# Mutational analysis of a minibinder against a TfoX N-terminal domain protein

The site on this *Acidihalobacter* TfoX N-terminal domain-containing protein poses a problem of mixed chemistry. Aromatic and methionine side chains lie close to lysine and arginine, so a binder must cover nonpolar surface while accommodating the neighbouring charges.

Target sequence: MAKPHPDSEFVAYVLELMQPLGPVRARRMFGGHGLFLDDRMFALIVHGTLYLKTDDQNRKAFERHGLPPFSYTARNRVVSIAYHQAPEDSLEDADAMRAWAQSARAASLRAAR

Starting 63-residue minibinder: DSNLIKLHLFLLVEEKAEGATAKEAEKMAEKIFEKILKSDKKLSPKEIEKIIDDVVKEWEAVQ

Backbone model:
Amino acid sequence: MAKPHPDSEFVAYVLELMQPLGPVRARRMFGGHGLFLDDRMFALIVHGTLYLKTDDQNRKAFERHGLPPFSYTARNRVVSIAYHQAPEDSLEDADAMRAWAQSARAASLRAAR
Amino acid sequence: DSNLIKLHLFLLVEEKAEGATAKEAEKMAEKIFEKILKSDKKLSPKEIEKIIDDVVKEWEAVQ
């Protein structure tokens, strides 16, 4: 039996906020949790922070709100991926979460084509 | 540390391996990570990209 992840309560809270999107599933993977719809990842939670998938079409909205991409250090280099921090108001309001999370879901669907 | 690298590899595989399930992409990410670890020398970005492409091609070949 695996030990509970430190982020488990936060993951459950985010899933509750995301219910209007449909049956979002969290999967513990590597150092965090992936959030999936239709077996396509559109969000991730690492160290208590929610990140939402971006691409060329939705990235500017995140940048305008000062929302940085997820990044980590490998071999003294900062590496960034196309998942940007969710705005704080999305964590406080289900309607805001729906809008921002749907933007990420749209990006994940575009990537699947 | 190694988990974050594997997560990044998973995301790269998910973009390249059209039609792969999350479980298949996770397996490919682990396989790529193992190949990187087995190298006795520091791999360039191009060499890592080659490993990723080869693992995805192997998966495609058995679909």

All structures and binding effects described here are computational predictions, not experimental measurements.

Binder helix 1 initially spans the site from target F30 to target Y72, with helix 2 alongside target F30 and F36. Each mutant is compared with its parent, the best design at that point.

## L11D+E14Q+K42P

L11D+E14Q+K42P yields a much tighter predicted binder. Binder L11 rests against target M41, I81 and Y83, whereas D11 forms a salt bridge with target K53 and a hydrogen bond to Y83. Binder Q14 keeps the hydrogen bond to the target M41 backbone, adds a backbone hydrogen bond with R40 and lies against both residues. Binder P42 largely gives up contact with target R75.

The new polar pairings plausibly drive the gain, although this mutant does not separate the mutations. It becomes the parent.

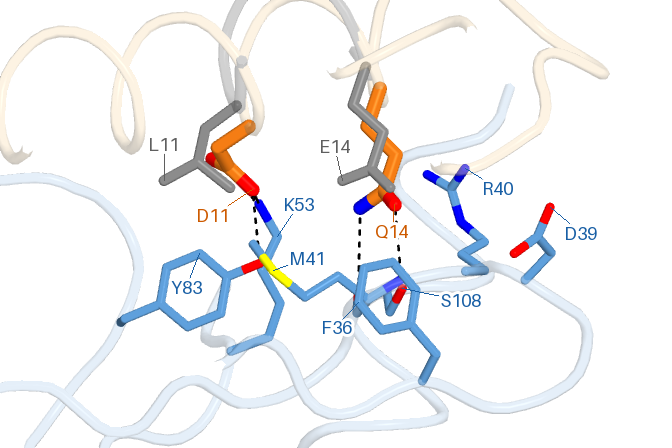
L11D and E14Q near target R40, M41, K53 and Y83, with old side chains gray, new ones orange and target residues blue. Each close-up shows one of several predicted models, with close polar atoms joined by dashes; the text counts only contacts that most of the models share.

## E15L

In predicted binding, the E15L mutant is impaired. Leucine preserves contact with target A111 but loses the salt bridge to K53, suggesting that a purely nonpolar group suits this charged neighbourhood poorly. The parent stays.

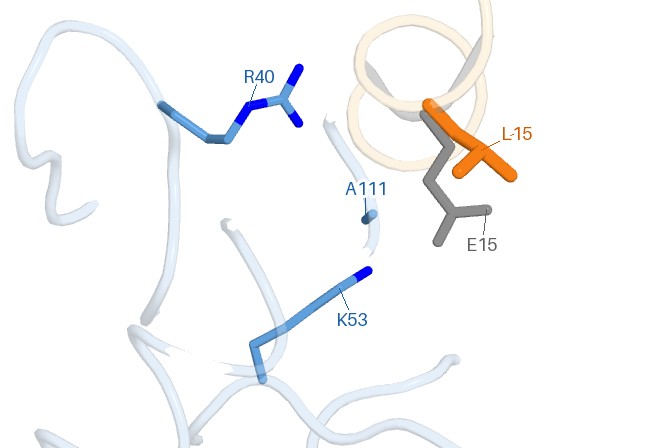
E15L beside target R40, K53 and A111.

## N3W+F10M+A22Y

The N3W+F10M+A22Y mutant is expected to bind far less tightly than the parent and is dropped. Binder W3 reaches beyond target F30 to G31, G32 and V46, but M10 loses the contacts with target F30 and M41. Binder Y22 lacks the backbone hydrogen bond to target D39, and binder E26 loses its salt bridge to target R27. The added bulk apparently cannot offset these losses.

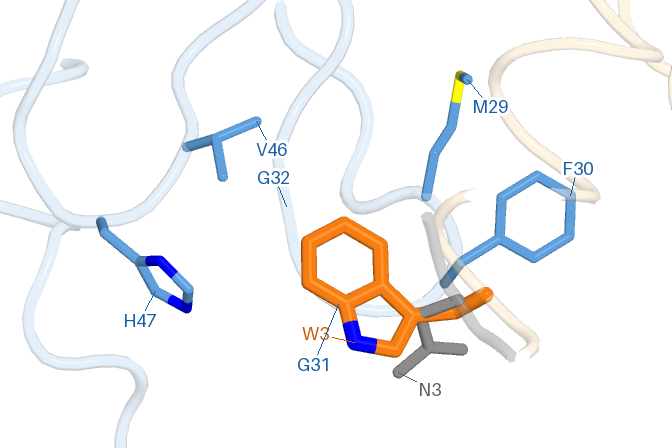
N3W among target F30, G31, G32 and V46.

## L4V+F10E+E15R

With L4V+F10E+E15R, modelled binding appears greatly diminished, and the parent stands. No reliable bound arrangement emerges, so only the parent's contacts offer clues. F10E would put a charge among target M29, F30, F36 and M41, while E15R would set a positive group against target K53.

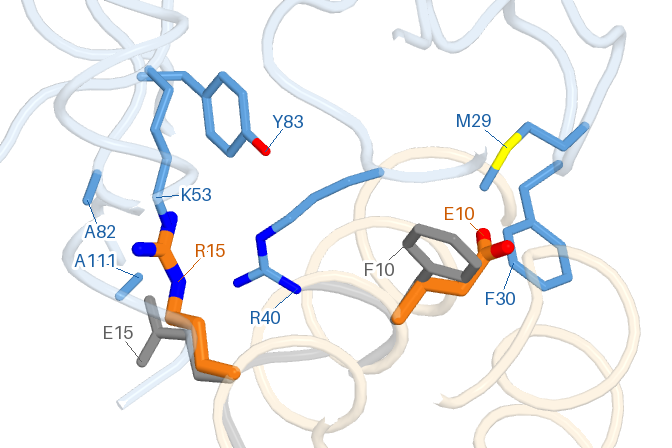
F10E and E15R laid onto the parent's pose, near target M29, F30, R40 and K53.

## N3Q+D11M+A22M

N3Q+D11M+A22M yields a much looser predicted binder and is discarded. Its position on the target is uncertain. Methionine cannot reproduce the salt bridge between binder D11 and target K53, a possible cause, though the other mutations may contribute.

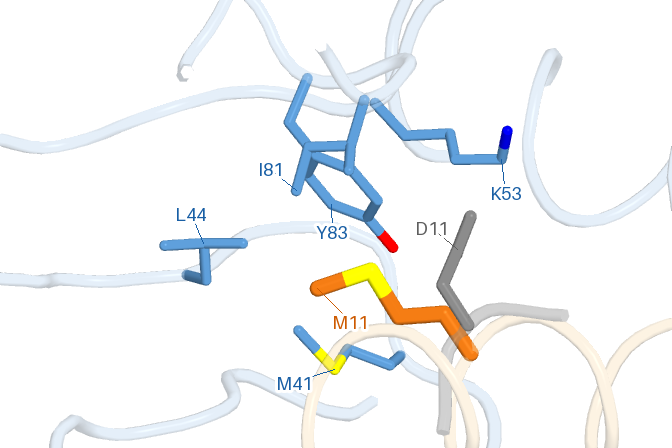
D11M with target M41, K53, I81 and Y83.

## N3L

In computed binding, the N3L mutant is impaired and is not kept. Leucine adds target G31 and V46 to the existing F30 contact, but binder F10 and A29 both lose touch with target F30. A gain at the edge may therefore disturb the packing around that ring.

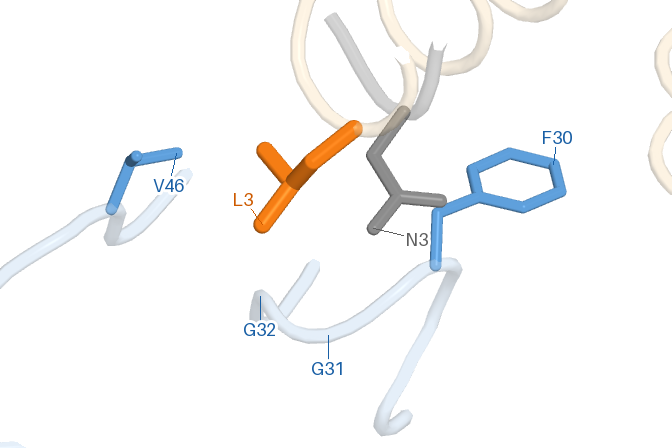
N3L near target F30, G31 and V46.

## E26Q

The E26Q mutant is predicted to bind about as well as the parent, which is retained. Glutamine stays against target F30 but gives up the salt bridge to R27. That ion pair seems to contribute little, as is common where water competes for both charges.

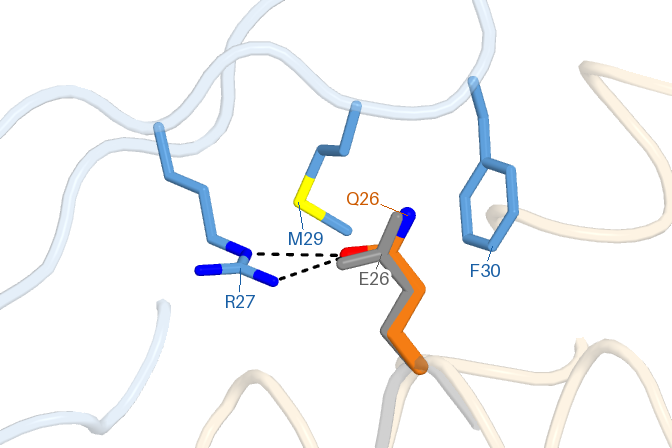
E26Q beside target R27, M29 and F30.

## K6A+F10L+K23E

With K6A+F10L+K23E, predicted binding appears sharply reduced, and the parent stays. Binder A6 still meets target F30, and position 23 only grazes target R27 before and after. Binder L10 no longer reaches target F36, so loss of the aromatic ring is a plausible, though not isolated, cause.

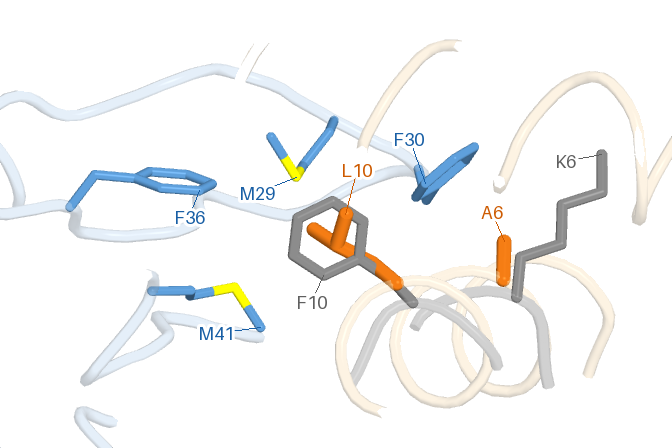
F10L and K6A with target M29, F30, F36 and M41.

## D1S+E15N+E49Q

Applied to the parent, D1S+E15N+E49Q yields a tighter predicted binder. Binder N15 trades the salt bridge with target K53 for a hydrogen bond to R40 and stays against A111. Binder S1 merely brushes target T73, and position 49 remains off the interface.

Alongside E15L, this suggests that position 15 benefits from polarity without needing a charge. Each mutation also removes a negative charge, so the credit cannot be assigned. All three are carried forward.

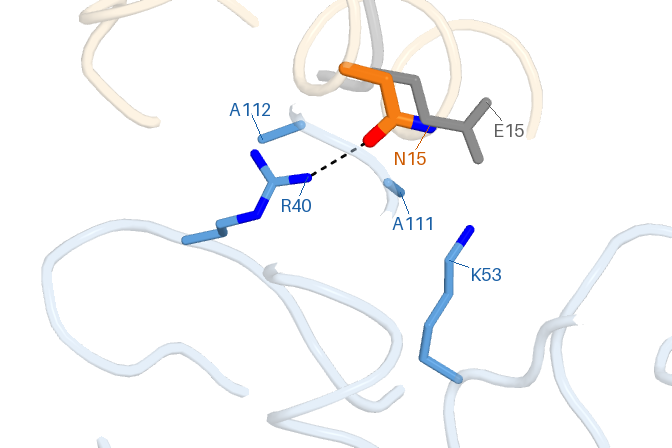
E15N near target R40, K53 and A111.

## S1V

In modelled binding, the S1V mutant is severely impaired and is set aside. Where serine had little contact, valine settles against target Y72, and the binder shifts. Binder L4 loses its contact with that tyrosine and binder H8 its hydrogen bond to it, suggesting that the new contact displaces more useful ones.

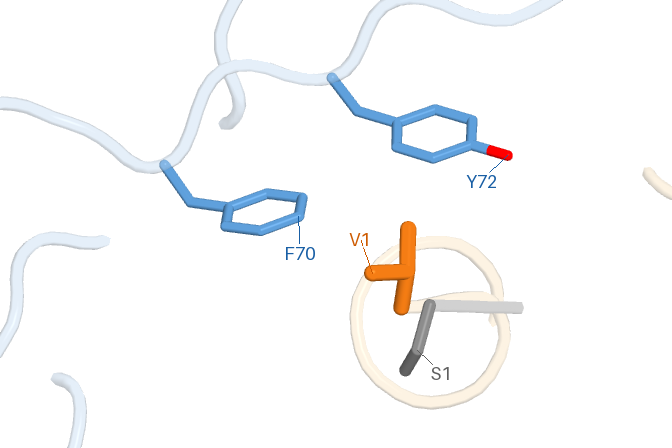
S1V near target F70 and Y72, with the parent laid onto the new pose.

## Q14E

The Q14E mutant is expected to bind far less tightly, so Q14 stays. Glutamate retains the hydrogen bond to the target M41 backbone but loses the packing against M41 and the backbone hydrogen bond with R40. This reversion isolates the value of the glutamine. Despite the nearby arginine, a neutral amide is favored, perhaps because it sheds water more easily.

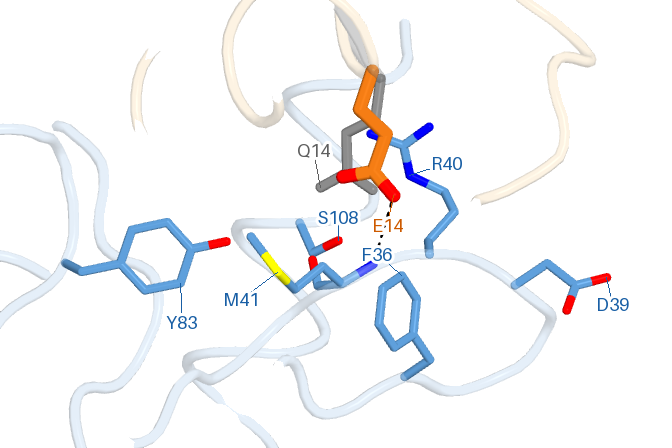
Q14E beside target D39, R40 and M41.

## L4A

In the presence of L4A, computed binding appears enhanced. Alanine keeps the contacts with target F70 and Y72, and binder L7 now reaches target L44. The smaller side chain may let helix 1 seat more closely. This mutant becomes the parent.

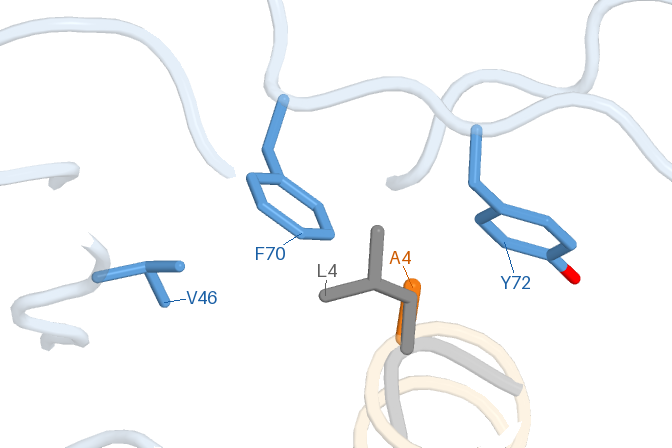
L4A with target V46, F70 and Y72.

## N3D+K6R+L43G

N3D+K6R+L43G yields a far looser predicted binder and is dropped. Binder D3 and R6 both keep contact with target F30, and loop position 43 remains peripheral. However, the binder moves, separating its A4 and H8 from target Y72. The contacts do not reveal which mutation causes the shift.

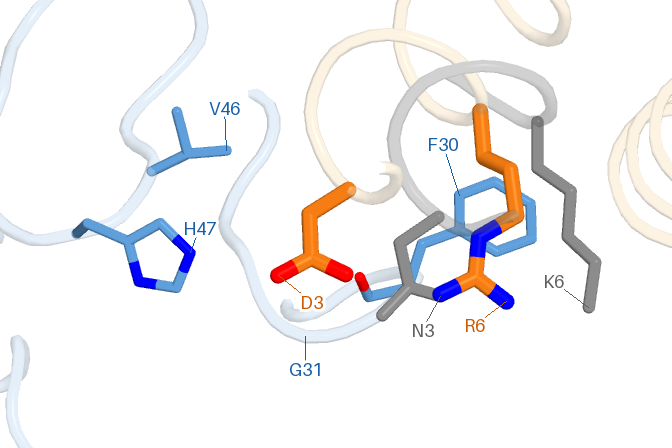
N3D and K6R near target F30, G31 and V46.

## T21R+A22N+I36E

In predicted binding, the T21R+A22N+I36E mutant is impaired, leaving the parent in place. Binder E36 gains a salt bridge to target R75. Binder N22 reaches target R27 but loses the backbone hydrogen bond to D39, and binder R21 has no lasting contact. The loss at target D39 may outweigh the new ion pair.

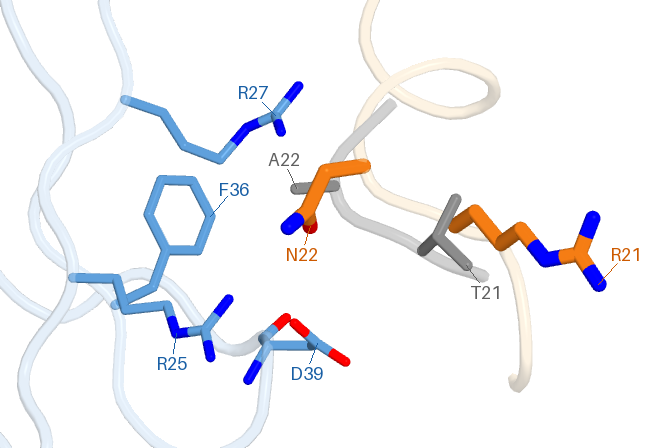
A22N and T21R beside target R27, F36 and D39.

## S2A+I5M+A25L

The S2A+I5M+A25L mutant is expected to bind about as well as the parent and is not adopted. Binder positions 2 and 25 stay off the target, and M5 lies against target Y72 as isoleucine does. Binder L7 loses target L44, and binder A22 exchanges its hydrogen bond to target D39 for contact with R27, so neither lost interaction seems indispensable.

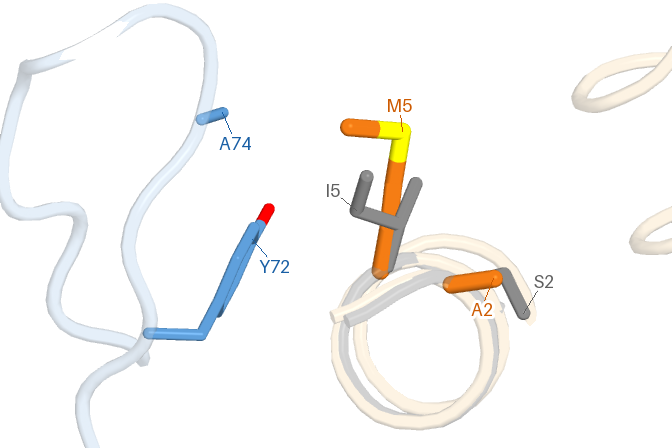
I5M and S2A near target Y72 and A74.

## A4S+H8F+E30M

With A4S+H8F+E30M, modelled binding appears diminished, and the parent stands. Binder S4 keeps alanine's partners, and M30 engages target F30 more fully. Binder F8 still meets target Y72 and I81 but cannot form histidine's hydrogen bond to Y72, a possible source of the decline. Binder L7 also leaves target L44.

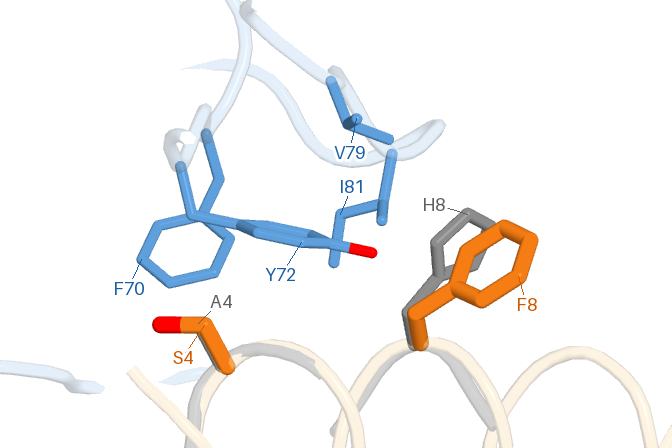
H8F and A4S with target F70, Y72 and I81.

## A4G+L7K+E30R

A4G+L7K+E30R yields a much looser predicted binder and is discarded. No dependable placement is found. In the parent, L7 nestles among target M29, F30 and L44, where a lysine charge would probably be costly. Glycine may also destabilize helix 1.

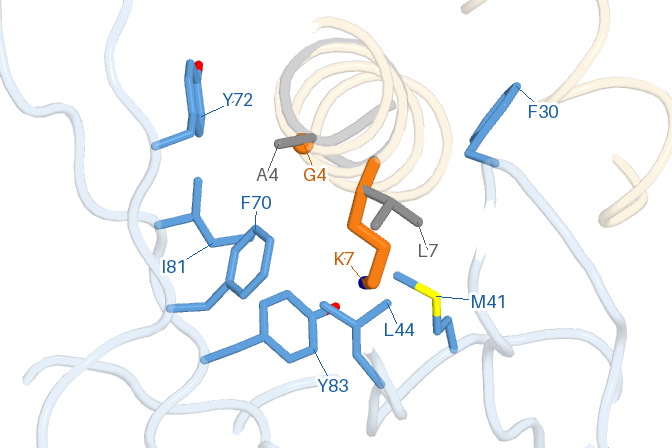
L7K and A4G laid onto the parent's pose, near target F30, L44, F70 and Y72.

## N3S+A22F+K23R

In computed binding, the N3S+A22F+K23R mutant is impaired and is not kept. Binder S3 hydrogen-bonds to the target F30 backbone, while binder R23 finds no steady partner. Binder F22 spreads over target R27, M29 and F36 but loses the bond to D39. The binder shifts, and its A4 and H8 again leave target Y72, which may explain the outcome.

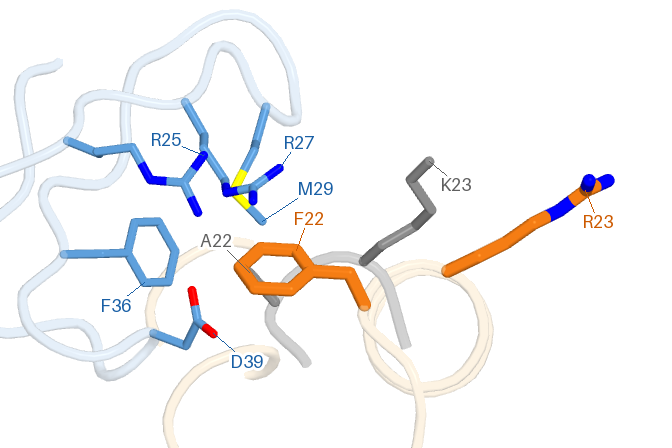
A22F and K23R beside target R27, M29, F36 and D39.

## A4L+K23V+E26Q

The A4L+K23V+E26Q mutant is predicted to bind less tightly, so the parent is retained. Binder L4 still meets target F70 and Y72, but binder L7 loses target L44. Position 23 remains marginal, and E26Q removes a salt bridge that seemed dispensable earlier. The restored leucine is the likeliest cause, consistent with L4A alone.

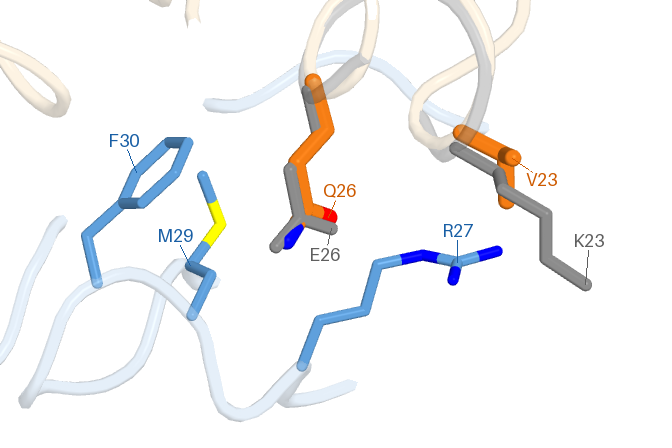
E26Q and K23V near target R27, M29 and F30.

## Final design

The best design carries D1S+L4A+L11D+E14Q+E15N+K42P+E49Q and is predicted to bind far more tightly than the starting minibinder.

Final sequence: SSNAIKLHLFDLVQNKAEGATAKEAEKMAEKIFEKILKSDKPLSPKEIQKIIDDVVKEWEAVQ

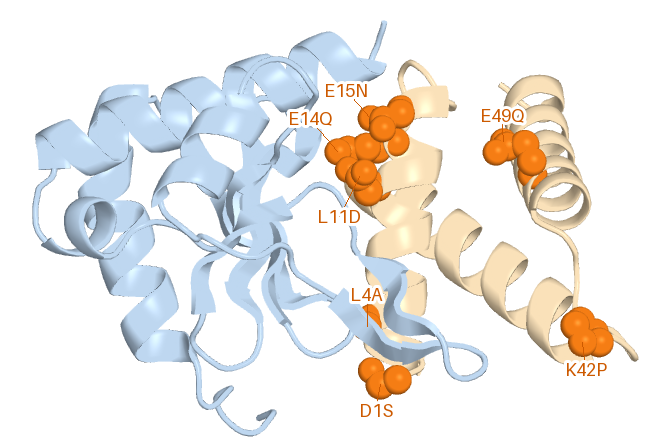
The final complex, with the target pale blue, the binder pale orange and side chains that differ from the start as orange spheres.

## What the target wants from a binder

The predictions favor an interface carried by helix 1, with a nonpolar centre: binder L7 against target M29, F30 and L44, and aromatic F10 against target M29, F30, F36 and M41. On one side, a small residue at binder position 4 and a hydrogen-bonding histidine at 8 hold target Y72. On the other, they favor polar groups: a carboxylate at 11 for target K53 and Y83, and neutral amides at 14 and 15 near target R40. Single mutations directly support binder A4 and Q14, whereas the other preferences rest largely on combined changes.

The predictions disfavor valine at binder position 1, leucine at 3, 4 or 15, and glutamate at 14. With less certainty, they also disfavor charges at 7 or 10 and side chains larger than alanine at 22. Every mutant that shifts the binder and breaks the hydrogen bond to target Y72 has weaker predicted binding, whatever contacts it gains elsewhere.